Mutating a nanobody against the TorS sensor

The target is the TMAO reductase system sensor TorS from Cognatishimia, possibly just one domain of it: MLDHQKINQLRNDLGAEGFAEIVDIFYEEVEEVFGRIQNDGASGTDMHFLKGSGANVGFAAFSKTCQIAEHSLNEGAQADLDAVRSSFYQSKQAFVAEFLEDQS

The starting binder is a nanobody: QVQLQESGGGLVQAGGSLRLSCAASGTTSEANFFGWYRQAPGKERELVAGIFSLGSINYADSVKSRFTISRDNAKNTVYLQMNSLKPEDTAVYYCAARNILDPEYEYWGQGTQVTVSS

The site is mostly helical, with hydrophobic L14, I22, I25 and F26 among acidic D13, E17, E21, D24 and E28. Numbering is sequential along each chain, with no antibody scheme. The binder starts with CDR2 against target L14 and E21, and CDR3 reaching the hydrophobic residues and target N56. Every structure and outcome here is computed, and none comes from an assay. Each candidate is made from, and compared with, the best design so far, which I call the template.

For L54R, in CDR2, the predicted effect on binding is strongly favorable. Arginine keeps leucine's backbone hydrogen bond and packing with target E21, and adds contact with I25 and a salt bridge to E28. A long, positive side chain plausibly suits this mix of greasy and acidic surface. This becomes the template.

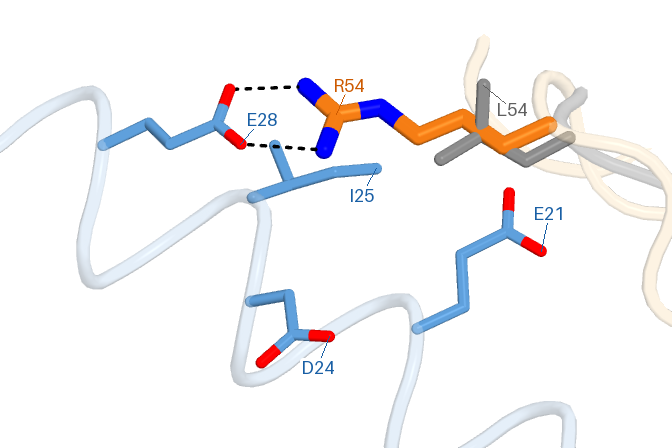
L54R near target E21, I25 and E28, with the old side chain gray, the new one orange and target residues blue. In every panel, a dashed line is a polar contact in that particular model; the text counts only contacts that most of the models share.

When F52S+R54K is introduced, the modelled complex is much weaker. In CDR2, F52 covers target L14, G18, E21 and I22, whereas serine only hydrogen-bonds to E21. K54 keeps the charge but loses target I25, the E28 salt bridge and the backbone bond to E21. Either mutation could be responsible.

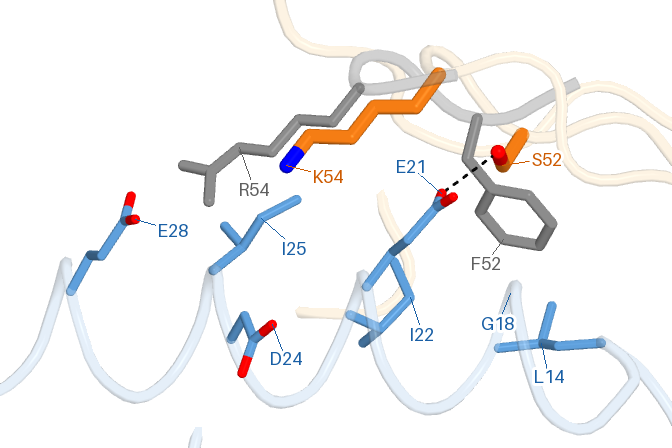
F52S+R54K with target L14, G18, E21, I22, I25 and E28.

I100G, in CDR3, lowers predicted affinity sharply. Isoleucine rests against target L14 and I22, while the glycine candidate cannot be placed reliably. The likely cause is lost hydrophobic packing, perhaps with a floppier loop.

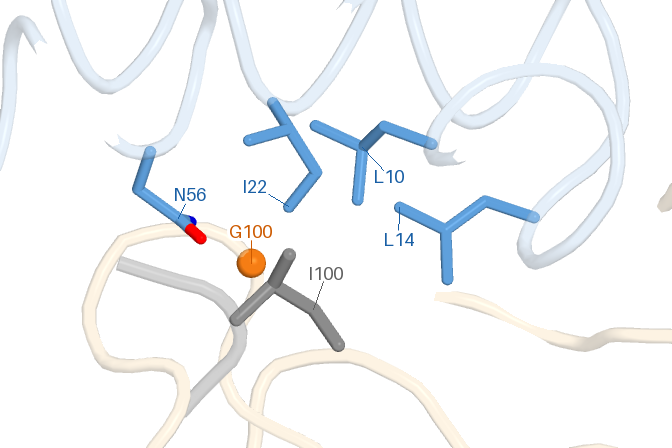
I100G with target L10, L14 and I22.

Changing the binder by G55R brings a large predicted impairment. Both residues only graze target E21, and binder P103 loses its contact with target N56. That explains little, though this CDR2 turn may need a backbone shape that glycine adopts most easily.

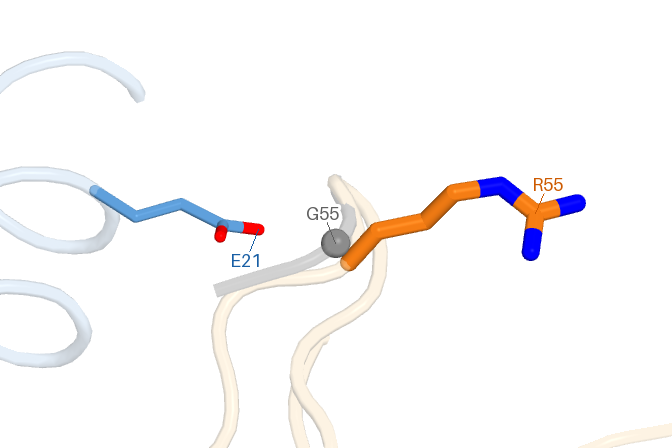
G55R beside target E21.

The computed call on A31S is neutral. Neither residue at this CDR1 position makes lasting contact with the target, and the template stays.

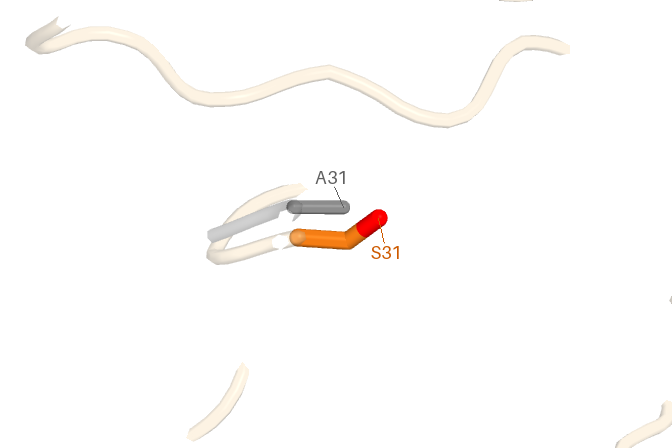
A31S, with no target residue close enough to draw.

With S53T in CDR2, the modelled complex is about as tight as before. This position hydrogen-bonds to target E21 through its backbone, which threonine does too. The mutation is not kept.

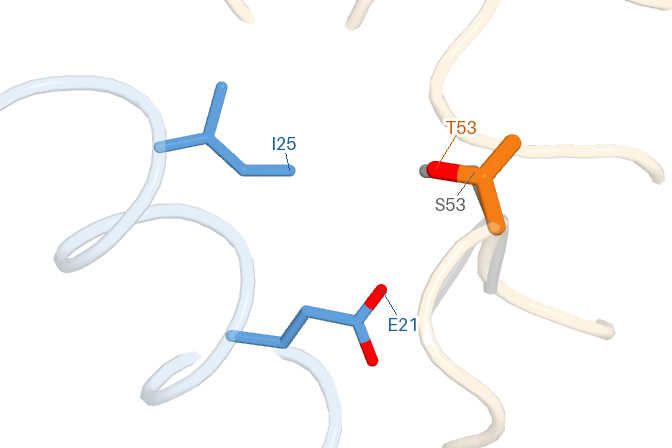
S53T with target E21 and I25.

Here's what L101I does in CDR3: it raises predicted affinity. Isoleucine retains the packing on target I22, I25 and F26 and the backbone bond to N56, and also reaches target S53. Binder F33 picks up target L14, while binder S56 loses its contact with E17 and N58 its bond to the D13 backbone. The different branching may seat the loop better. The template now carries L54R+L101I.

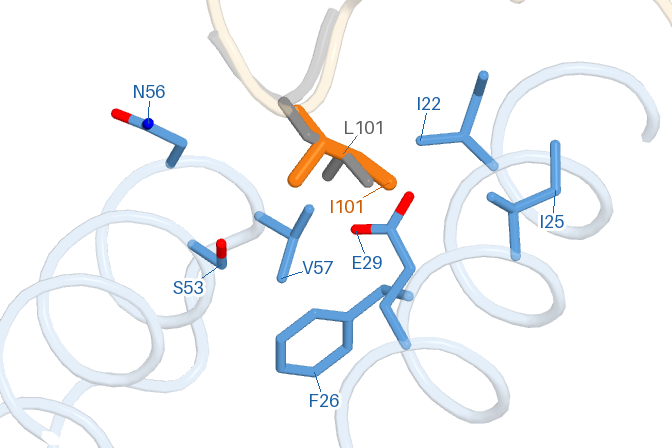
L101I with target I22, I25, F26, S53 and N56.

After S56D, in CDR2, predicted binding is severely impaired. Serine hydrogen-bonds to target E21 through both backbone and side chain. Aspartate loses those bonds and sets a negative charge beside the glutamate. Despite new contacts elsewhere, binder F52 lets go of target L14 and binder S53 loses its bond to E21.

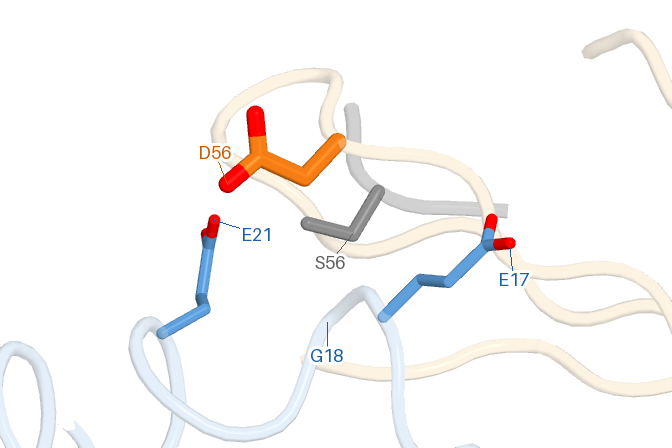
S56D with target E17, G18 and E21.

S56N also gets a strongly unfavorable prediction. The asparagine keeps a side-chain bond to target E21 but not the backbone one, and the surrounding contacts rearrange as they do with aspartate. Since this residue is uncharged, the shared problem is probably size or shape, beyond any repulsion.

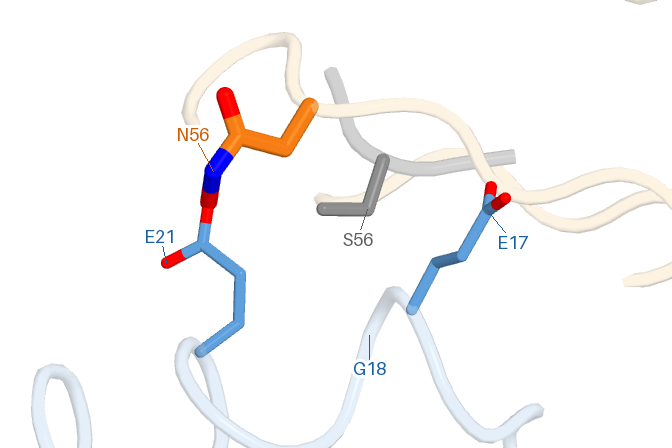
S56N with target E17, G18 and E21.

When E30K goes into CDR1, the modelled complex is essentially no different. Neither side chain holds onto the target, so reversing the charge offers no evident gain, and the template stays.

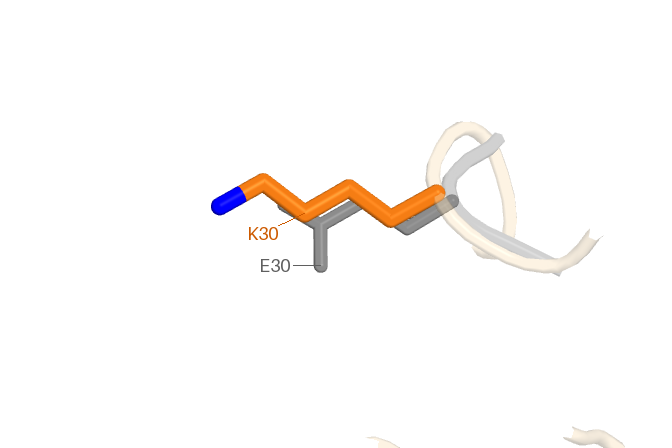
E30K, with no target residue within drawing range.

I100A cuts predicted affinity heavily. As with glycine, no trustworthy binding mode emerges. Alanine does not share glycine's flexibility, so missing bulk against target L14 and I22 is the better explanation for both.

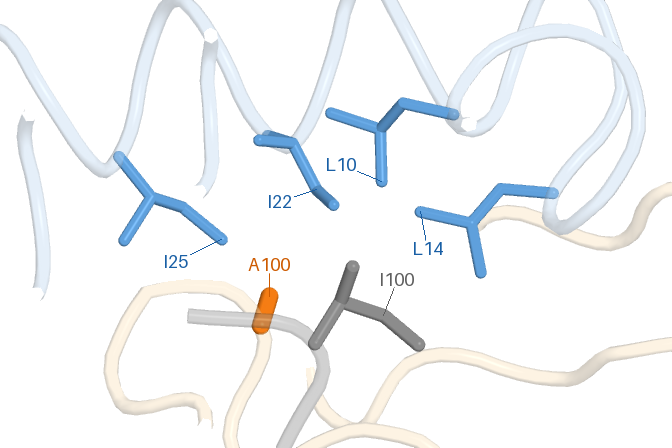
I100A with target L10, L14, I22 and I25.

What follows from F33V+F52K is a large predicted impairment. In CDR1, V33 loses the hold that phenylalanine has on target L14, and of the four-residue patch under F52, lysine touches only E21. The binder shifts, and its S53 and R54 lose their backbone bonds to E21. Stripping aromatic cover from L14 is a plausible cause, but the two mutations can't be separated.

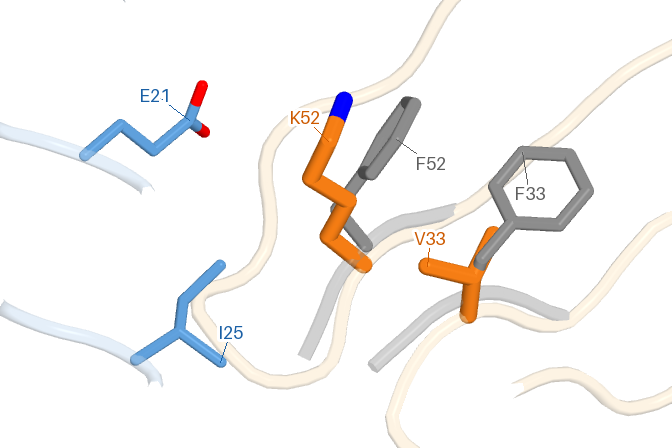
F33V+F52K near target E21 and I25, with the old binder laid onto the new pose.

For E30R, the computed call is unfavorable. Arginine, like glutamate, has no stable target contact here, so the contacts don't explain why it fares worse when lysine is neutral.

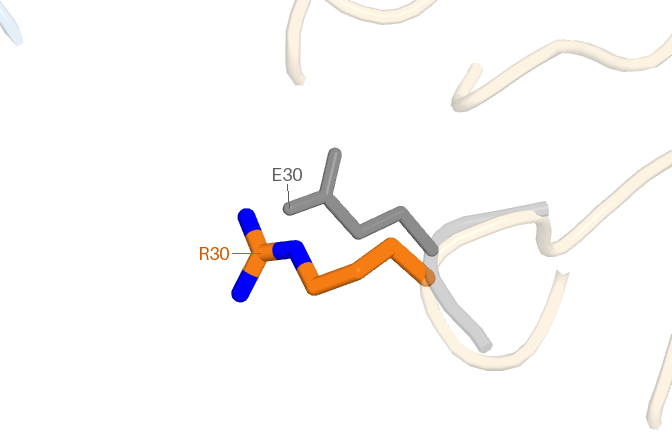
E30R, with no target residue near enough to show.

With N32I+I101S, the modelled complex is far weaker. In CDR1, I32 adds target I25 to the existing I22 contact, but S101 gives up all of isoleucine's partners and touches target F49 instead. The binder moves, losing backbone bonds to E21. I suspect the small polar residue at 101, though neither mutation is tested alone.

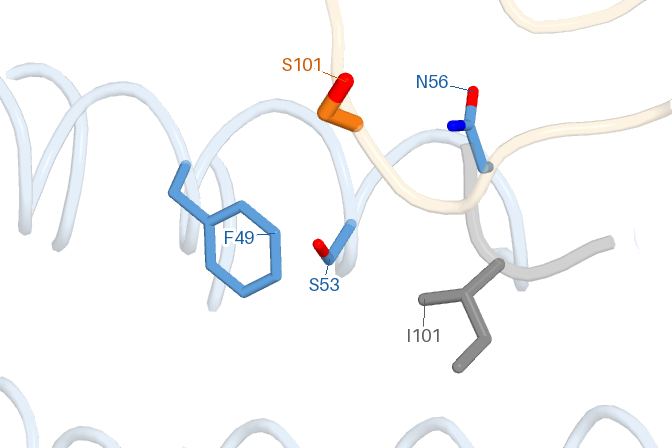
I101S with target F49, S53 and N56, with the old binder laid onto the new pose.

F34M+I101L lowers predicted affinity. Position 34 makes no persistent target contact either way. Leucine at 101 loses target S53, and binder F33 leaves target L14, undoing the gains seen with L101I. That fits a preference for isoleucine and leaves the effect of F34M unknown.

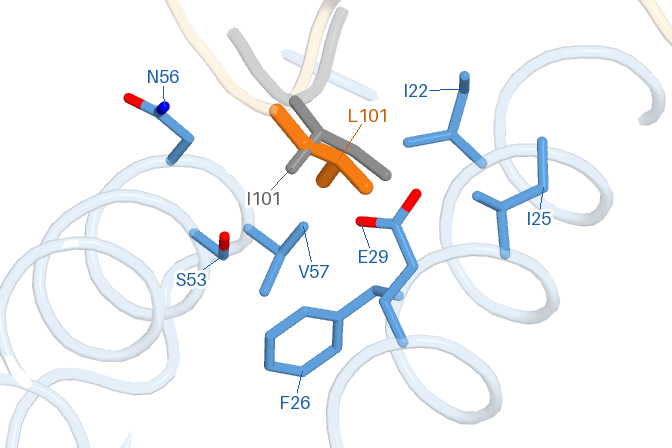
I101L with target I22, I25, F26, S53 and N56.

Changing CDR2 by N58R impairs predicted binding. Asparagine packs against target L14 and hydrogen-bonds to its backbone. Arginine still touches L14 and adds G15, but bonds to the N12 backbone instead, and binder F33 loses L14. It forms no salt bridge, so its charge may bring little here.

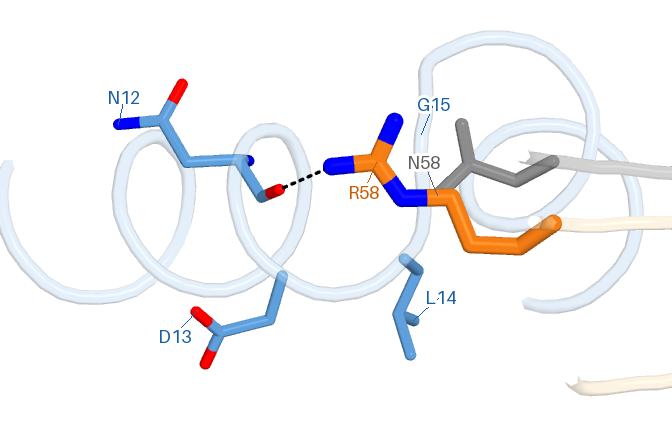
N58R with target N12, D13, L14 and G15.

The prediction for G55K is strongly unfavorable. Glycine only brushes target E21, and with lysine the complex has no dependable placement. Together with G55R, this suggests the turn tolerates long, positive side chains poorly, even next to an acid.

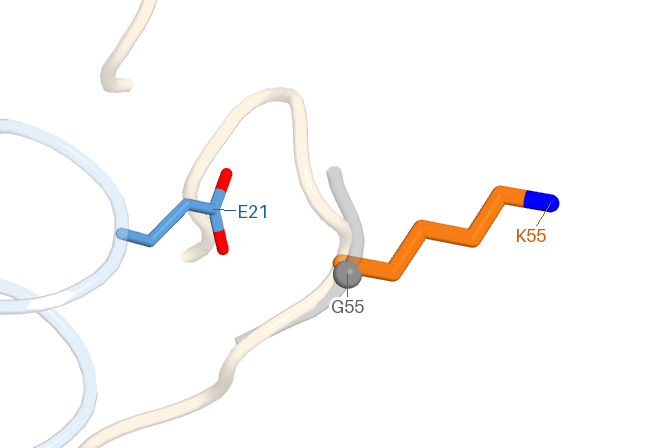
G55K near target E21, with the variant laid onto the earlier design's pose.

When S56T+P103I is introduced, the modelled complex is tighter. Threonine preserves serine's backbone and side-chain bonds to target E21 and adds packing on E17 and G18, presumably through its extra methyl. In CDR3, I103 lies against target N56 just as proline does. The visible gain is at binder position 56, but the credit belongs to the pair, and both are kept.

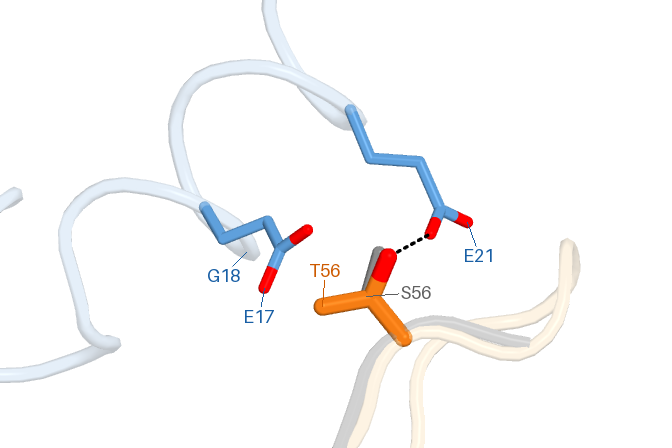
S56T with target E17, G18 and E21.

The best design overall is L54R+S56T+L101I+P103I, with a confidently modelled interface and far better predicted binding than the start: QVQLQESGGGLVQAGGSLRLSCAASGTTSEANFFGWYRQAPGKERELVAGIFSRGTINYADSVKSRFTISRDNAKNTVYLQMNSLKPEDTAVYYCAARNIIDIEYEYWGQGTQVTVSS

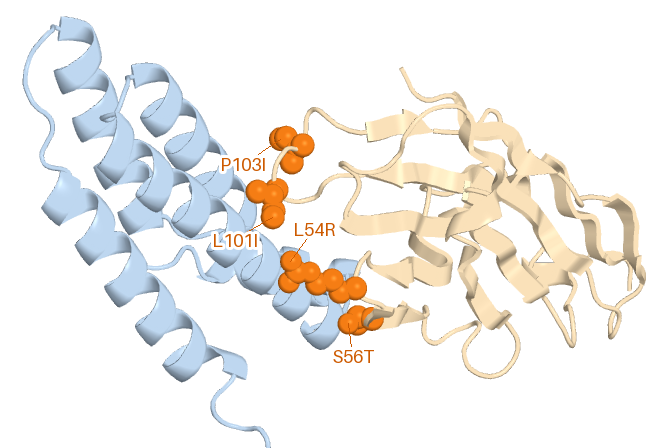
The final complex, with the target pale blue, the binder pale orange and side chains that differ from the start as orange spheres.

So what does this target want? The predictions favor substantial hydrophobic side chains over target L14, I22, I25 and F26. That means isoleucine at binder position 100, isoleucine ahead of leucine at 101, and probably the phenylalanines at 33 and 52, although those are only changed alongside other mutations.

They also favor a CDR2 that grips target E21, with backbone hydrogen bonds from binder positions 53, 54 and 56 and a small hydroxyl side chain, serine or threonine, at 56. Arginine at 54 reaches target E28, glycine remains the choice at 55, and asparagine suits 58. Isoleucine at 103 is supported only together with T56.

Avoid shrinking the hydrophobic contacts, putting aspartate or asparagine at binder position 56, or adding positive charge just because the site is acidic. It improves predicted binding at 54, where it finds a partner, but brings no benefit at 30, 55 or 58.